# A Nanobody Against a DUF4397 Domain-Containing Protein

## The surface to be covered

The target is a DUF4397 domain-containing protein, and the binder is a nanobody that covers a patch made of strands and loops.

Target sequence: MKTVQQKLTRRAGIIGMVCLLAATLSSCLKDHNNYVQPPVALVSVINASPDSDPVDFYLEPNRANTFPIRYGHGIDYVNAYPGKRTATFYVSGTKQKVAADTIDLTANKLYSVYLANTAGKRDVIFVADSIVQPAAGMASIRLANLSADAGTVDLVTSKDSVLASNKAYKQVSDFVTIKGNVTYTLNIRQKGTTTVLASLTNVNLRAGSVYTVWLQGIKAATDDKKLSADIQTNVFYY

The strands contribute L42, V78, N79, L110, N234, V235 and F236, and the loops add Y35, V36, Q37, V40, Y77, N108, I131, Q133, Y237 and Y238. Most of these side chains are greasy or aromatic, with a few polar amides among them. Y238 is the last residue of the target's chain.

Starting binder: QVQLQESGGGLVQPGGSLRLSCAASGTDGVLLPVGWYRQAPGKERELVASILFDGSIKYAESVEGRFTISRDNVKNTLYLQMNSLKPEDTAMYYCRDFITGSWGQGTQVTVSS

Structures and outcomes alike were computed: the effects on binding are best read as plausible guesses by a structure prediction model, and nothing was measured. Whether any of these designs really binds is unknown. The starting design had no reliable predicted pose, so its contacts could not be described. Each mutant was built on the current lead, the best design so far.

## CDR3 and the target's chain end

The first mutant combined G29H in CDR1 with R96M and I99K in CDR3. What the old residues touched was unknown. Set against the current lead, the mutant was predicted to be worse, and the starting design stayed in place. No trustworthy pose emerged, so the contacts explain nothing. One possible inference is that a charged K99 suited a largely greasy surface less well than isoleucine.

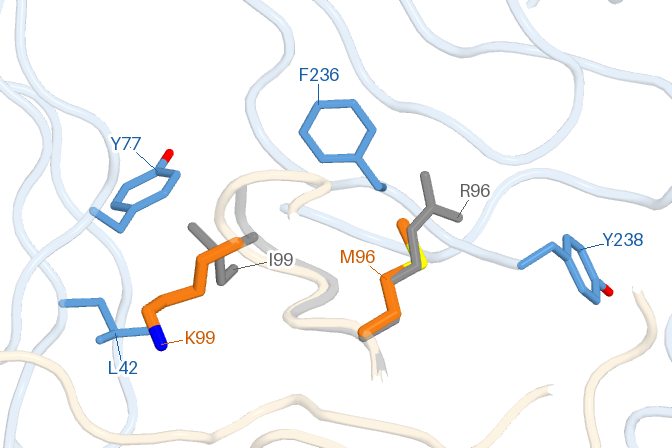
Close-up of I99K and R96M near target residues L42, Y77, F236 and Y238, with the old side chains gray, the new ones orange and the target's residues blue. Each close-up shows one of several predicted models, with close polar atoms joined by dashes; some don't hold up in repeat predictions, and the text doesn't count them.

The next mutant carried G29S in CDR1 and R96K and F98Y in CDR3, again replacing residues with no known contacts. Relative to the current lead, these edits seemed, by prediction, to favor complex formation, and the mutant became the new lead. S29 now grazed the target's N79, K96 lay against F236, and Y98 stacked on F236 and Y237 while its backbone hydrogen-bonded to that of F236. An aromatic ring plausibly suits those aromatic neighbors, but F98 had a ring too, so the gain cannot be pinned on F98Y.

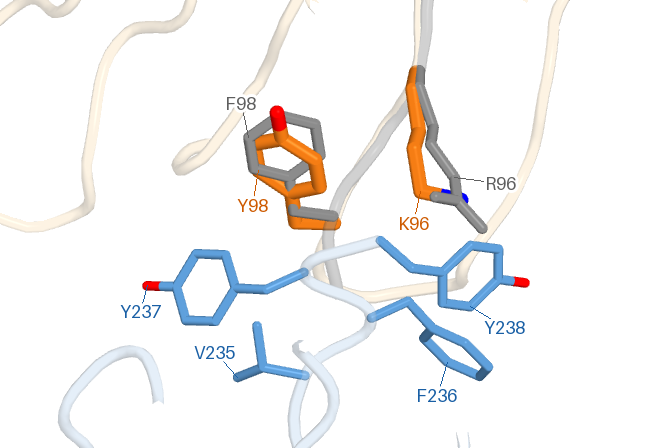
Close-up of F98Y and R96K near target residues V235, F236, Y237 and Y238, with the old binder laid onto the new pose.

## CDR2 and CDR3 across the patch

Four edits came next: F53P and G55T in CDR2, Y98S and T100L in CDR3. In the lead, F53 rested on the target's L42 and L110, G55 lightly touched Q37, Y98 held F236 and Y237, and T100 brushed D76 and F236. For this variant, the predicted binding affinity declined sharply, so the lead was kept. No reliable pose remained. Losing two aromatic side chains from a greasy surface is a likely cause, though the edits cannot be separated.

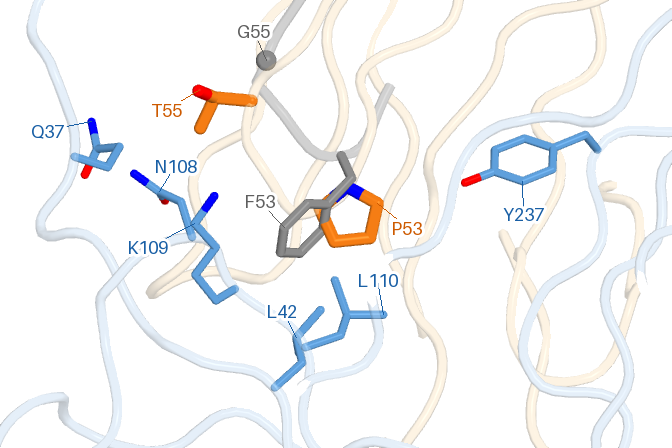
Close-up of F53P and G55T near target residues Q37, L42, N108, K109, L110 and Y237.

A milder set followed: V30T in CDR1, with K96R and I99V in CDR3. V30 had made a backbone hydrogen bond to the target's N79, K96 had lain against F236, and I99 against Y77. Set against the current lead, the mutant was predicted to be worse and was not carried forward. The pose was lost, and since all three replacements were conservative, the contacts do not show which one mattered.

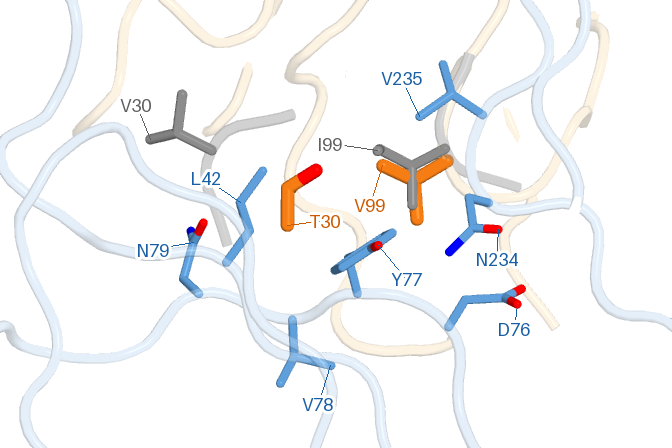
Close-up of I99V and V30T near target residues L42, D76, Y77, V78, N79, N234 and V235.

The next mutant paired L52P and G55P in CDR2 with Y98E and I99L in CDR3. L52 had only skimmed the target's Q133 and G55 its Q37, whereas Y98 covered F236 and Y237 and I99 lay on Y77. Relative to the current lead, the edits seemed, by prediction, to disfavor complex formation strongly, and the lead stood. Again no dependable pose was left. E98 offers a negative charge in place of a ring, a probable mismatch with F236 and Y237.

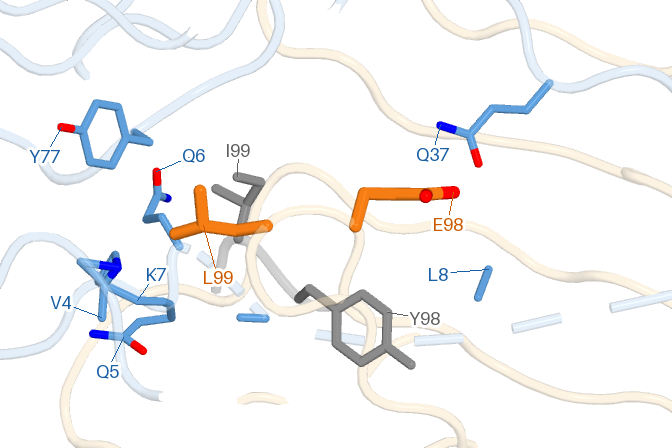
Close-up of I99L and Y98E near target residues V4, Q5, Q6, K7, L8, Q37 and Y77.

## CDR1 beside V78, with its neighboring loops

Here D28V and V34A in CDR1 were joined by L52Q in CDR2 and I99V in CDR3. D28 and V34 had no steady contact with the target, L52 touched Q133 lightly, and I99 lay on Y77. For this variant, the predicted binding affinity improved, and all four edits entered the new lead. The pose shifted: V28 now nestled against V78, Q52 hydrogen-bonded to Y237, V99 kept Y77, and A34 still touched nothing steadily. A greasy V28 probably suits V78 better than a charged aspartate, but the edits share the credit.

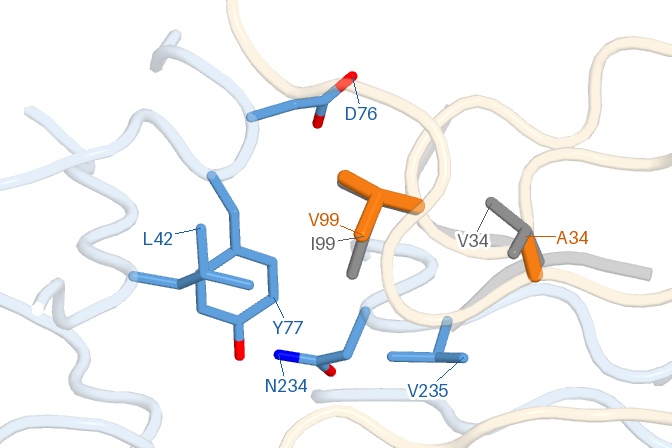
Close-up of I99V and V34A near target residues L42, D76, Y77, N234 and V235.

Three larger side chains were then tried together: V28L in CDR1, F53W in CDR2 and G101L in CDR3. V28 had rested on the target's V78, F53 on L42, N108, K109 and L110, and G101 had grazed F236. Set against the current lead, the mutant was predicted to be far worse, and it was dropped. With no reliable pose, the new contacts are unknown. The added bulk may have fitted poorly, at one position or several.

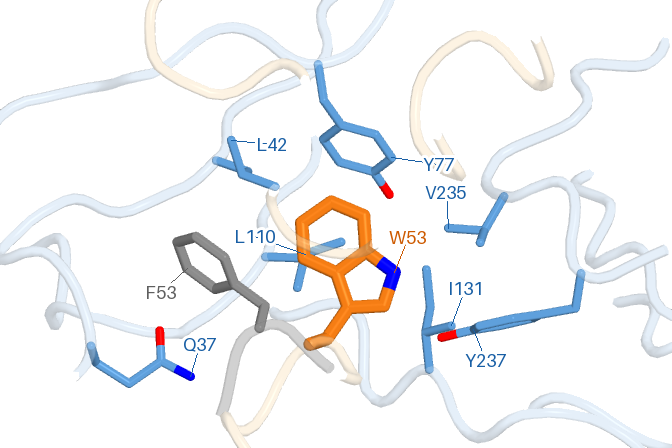
Close-up of F53W near target residues Q37, L42, Y77, L110, I131, V235 and Y237, with the variant laid onto the earlier design's pose.

The following mutant held V28W in CDR1, G55T and I57V in CDR2, and Y98M in CDR3. V28 had lain on the target's V78, G55 had brushed Y35 and Q37, I57 had brushed Y35, and Y98 had covered F236 and Y237. Relative to the current lead, the edits seemed, by prediction, to disfavor complex formation strongly, and the lead was unchanged. No dependable pose survived. Methionine is greasy but has no ring, which may be why it could not stand in for Y98.

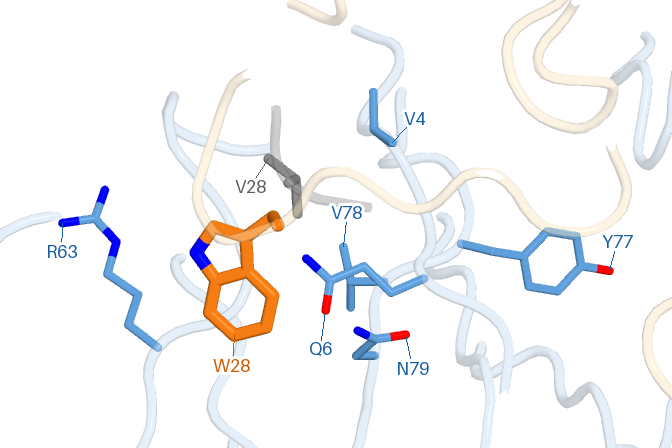
Close-up of V28W near target residues V4, Q6, R63, Y77, V78 and N79.

## Positions 33 and 54

P33G, in CDR1, was tested alone. P33 had no steady contact with the target. For this variant, the predicted binding affinity improved greatly, and G33 joined the lead. G33 touched nothing steadily either, but the pose shifted: S29 gained a hydrogen bond to N79, and L32 settled against L42 and N108. Glycine is far more flexible than proline, so the loop may have been freer to bring its neighbors into place. As a single edit, P33G can take the credit.

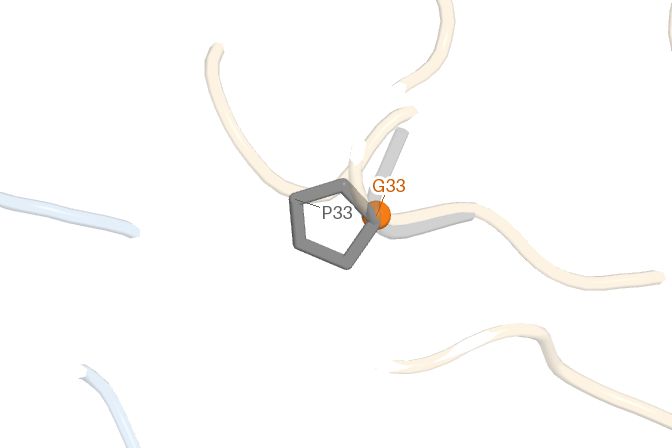
Close-up of P33G with the old binder laid onto the new pose; no target residue is close enough to be drawn.

D54N, in CDR2, also came alone, removing a negative charge from a residue with no steady target contact. Set against the current lead, the mutant was predicted to be equivalent, so D54 was retained. N54 made no steady contact. In the shifted pose, S29 made a backbone hydrogen bond to the target's N79 and N73 lay on N108, with no predicted benefit. A residue that does not touch the target would be expected to matter little.

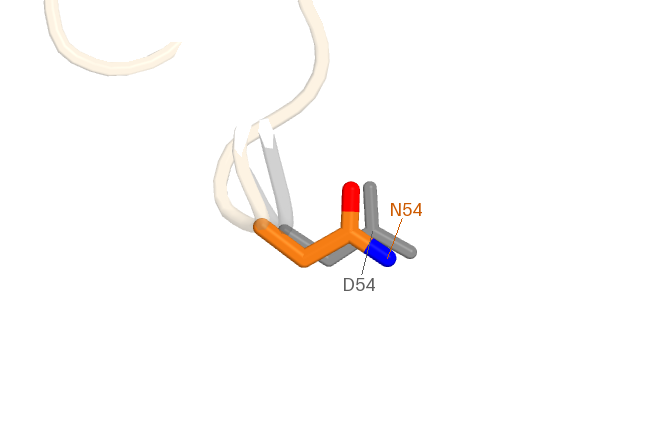
Close-up of D54N with the old binder laid onto the new pose; no target residue is close enough to be drawn.

## From CDR3 to the edge of CDR2

Next came V30T in CDR1 with K96G, D97Y and G101N in CDR3. V30 had rested on the target's V40 and K96 on Y237 and Y238, while D97 and G101 had only skimmed F236. Relative to the current lead, the edits seemed, by prediction, to disfavor complex formation strongly, and none was kept. N101 did lie on F236 and hydrogen-bond to Y238, and the binder's Y37 reached Y238. However, T30, G96 and Y97 made no steady contact, and Q52 lost its bond to Y237. Glycine has no side chain with which to cover the two tyrosines, a likely part of the loss.

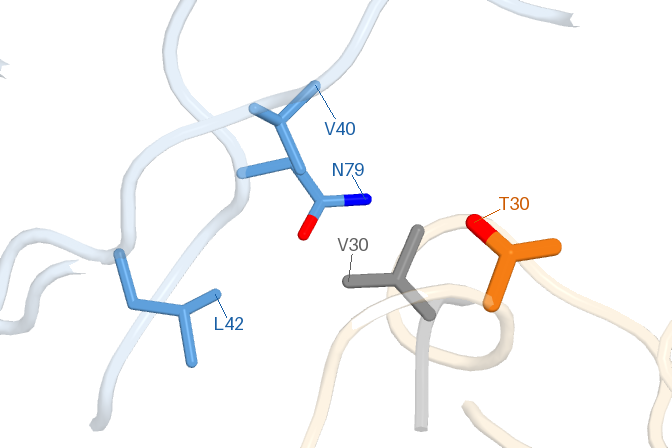
Close-up of V30T near target residues V40, L42 and N79.

I57L, in CDR2, was a single swap of one greasy side chain for another, at a residue with no steady target contact in this lead. For this variant, the predicted binding affinity held steady, and I57 was kept. L57 made no steady contact, though the pose shifted and the binder's N76 gained a hydrogen bond to Q37. So similar a side chain, away from the target, would be expected to change little.

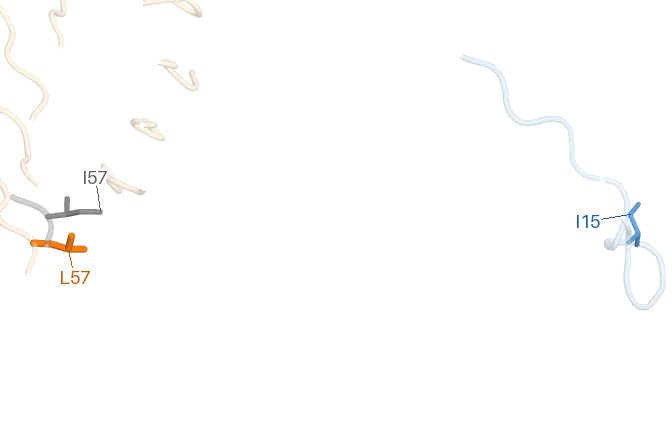
Close-up of I57L near target residue I15.

## CDR1 between L42 and N79

This mutant combined L32R in CDR1, K58E in CDR2 and Y98N in CDR3. L32 had lain on the target's L42 and N108, K58 had hydrogen-bonded to Q133, and Y98 had covered F236 and Y237. Set against the current lead, the mutant was predicted to be far worse, and it was set aside. The pose was no longer reliable. Replacing a greasy residue and an aromatic one with polar side chains probably cost contact with L42 and F236, but K58E may have contributed.

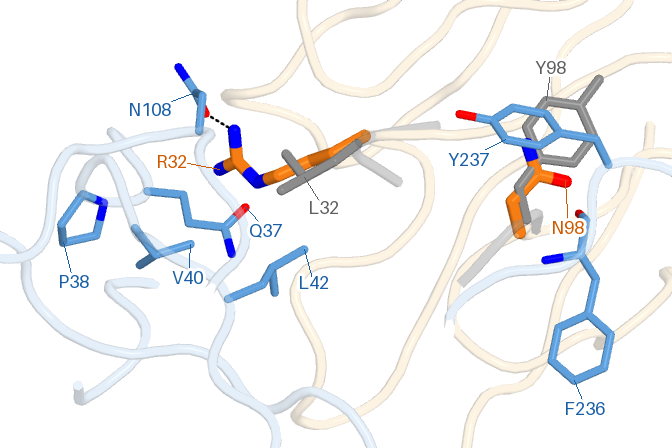
Close-up of Y98N and L32R near target residues Q37, P38, V40, L42, N108, F236 and Y237.

S29A and V30L in CDR1 were next combined with I57V in CDR2 and T100V in CDR3. S29 had hydrogen-bonded to the target's N79, V30 had rested on V40, I57 had touched nothing steadily, and T100 had grazed F236. Relative to the current lead, the edits seemed, by prediction, to disfavor complex formation, and the lead remained. A29 only brushed N79, L30 lost V40, and positions 57 and 100 behaved as before. Alanine's side chain cannot hydrogen-bond, which may explain part of the decline.

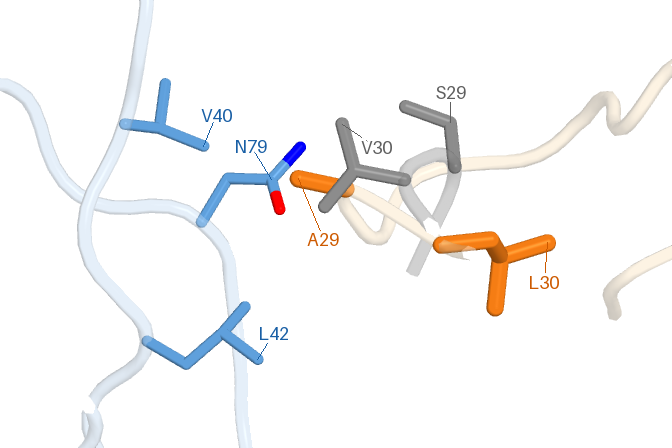
Close-up of V30L and S29A near target residues V40, L42 and N79.

T27Y and L32R in CDR1 then joined F53L in CDR2. T27 had skimmed the target's V78 and N79, L32 had lain on L42 and N108, and F53 on L110, I131, V235 and Y237. For this variant, the predicted binding affinity declined, and the edits were discarded. L53 kept most of its predecessor's contacts, losing I131 but adding a backbone hydrogen bond to Y237. Y27 touched nothing steadily, R32 only grazed P38, V40 and N108, and V30 and K96 lost their holds on V40 and Y237. A charged arginine was probably a poor substitute for leucine beside L42.

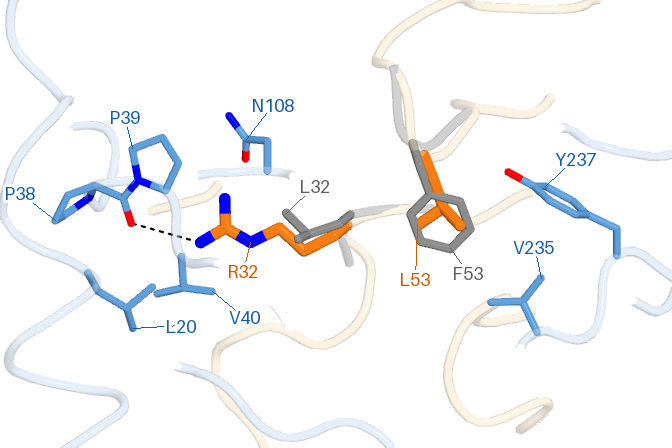
Close-up of F53L and L32R near target residues L20, P38, P39, V40, N108, V235 and Y237, with the old binder laid onto the new pose.

Another mutant brought S29K and L32F in CDR1, Y59H in CDR2 and Y98F in CDR3. S29 had bonded to the target's N79, L32 had covered L42 and N108, Y59 had touched nothing steadily, and Y98 had held F236 and Y237. Set against the current lead, the mutant was predicted to be worse and went no further. F32 added V40 to its contacts, F98 kept those of Y98, and the binder's Y37 bonded to the backbone of Y237. K29 and H59 made no steady contact, and K58 lost Q133. The missing polar bonds to N79 and Q133 may have outweighed the gains.

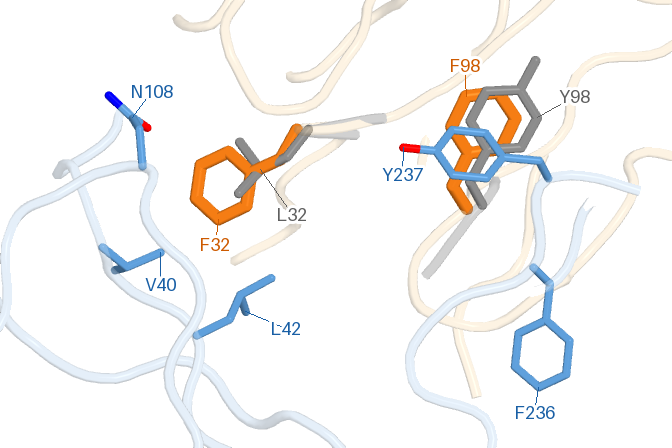
Close-up of L32F and Y98F near target residues V40, L42, N108, F236 and Y237.

V28F and S29F in CDR1 were finally combined with K96R and Y98F in CDR3. V28 had brushed the target's L42, Y77, V78 and N79, S29 had bonded to N79, K96 had lain on Y237 and Y238, and Y98 on F236 and Y237. Relative to the current lead, the edits seemed, by prediction, to disfavor complex formation strongly, so the lead was retained. Yet contacts were plentiful. F28 lay on P38, N79 and Y81 and made a backbone hydrogen bond to N79, R96 bonded to Y238 and lay against it, and F98 matched Y98. Y37 also reached Y237 and Y238, and Q52 lay on Q133. F29 merely grazed Q37 and N79, and K58 lost Q133. The contacts do not account for so large a drop.

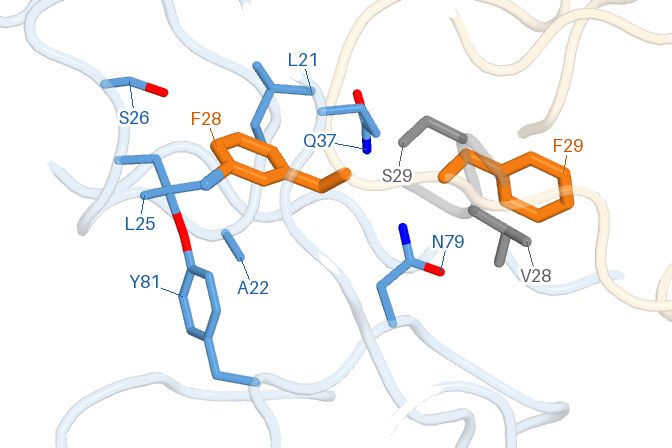
Close-up of V28F and S29F near target residues L21, A22, L25, S26, Q37, N79 and Y81, with the old binder laid onto the new pose.

## The assembled complex

The best design overall was therefore the lead established by P33G, predicted to be far better than the starting design. It also carries D28V, G29S, V34A, L52Q, R96K, F98Y and I99V.

Final binder: QVQLQESGGGLVQPGGSLRLSCAASGTVSVLLGAGWYRQAPGKERELVASIQFDGSIKYAESVEGRFTISRDNVKNTLYLQMNSLKPEDTAMYYCKDYVTGSWGQGTQVTVSS

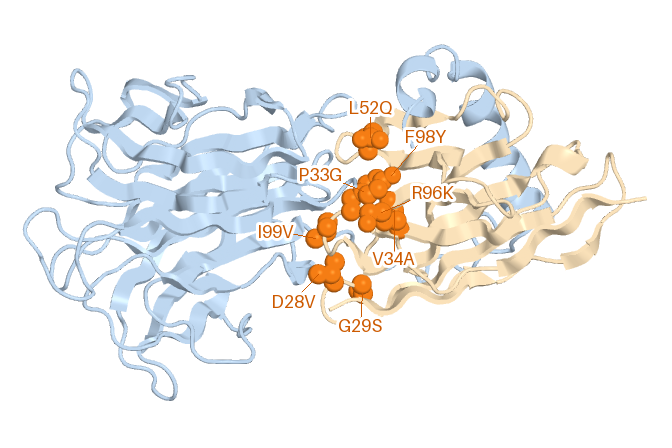
The whole final complex, with the target pale blue, the binder pale orange and the side chains that differ from the start shown as orange spheres.

## What this target wants from a binder

The predictions favor an aromatic side chain at position 98, against the target's F236 and Y237. Serine, glutamate, methionine and asparagine all appeared there in far worse mutants, though never alone. Phenylalanine kept the contacts, but only in mutants that fared worse overall, so tyrosine remains the safer choice. Beside it, K96 covers Y237 and Y238. Glycine gave up that contact, and arginine, despite good contacts in one mutant, never appeared in a better one. V99 lies on L42 and Y77, a place for a modest greasy residue.

In CDR1, a small polar S29 suits N79, while greasy V30 and L32 suit V40, L42 and N108. Arginine at 32 looks best avoided. V28 is favored over aspartate and over larger greasy residues, though always on evidence from combined edits. G33 is the clearest lesson, because it was tested alone: a residue without target contact can still matter greatly, perhaps by letting its loop settle.

In CDR2, F53 offers a broad aromatic face to L110, I131, V235 and Y237, and proline, tryptophan and leucine there all came in losing company. Q52 and K58 supply hydrogen bonds to Q133, and Q52 also to Y237. Proline at 52 and glutamate at 58 are doubtful choices. Positions 54 and 57 tolerated their single conservative swaps, so they appear to be freer ground. Overall, the predictions favor greasy and aromatic cover over the center, a few well-placed polar groups for N79, Q133 and Y237, and caution with charge, added bulk or proline where the loops meet the target.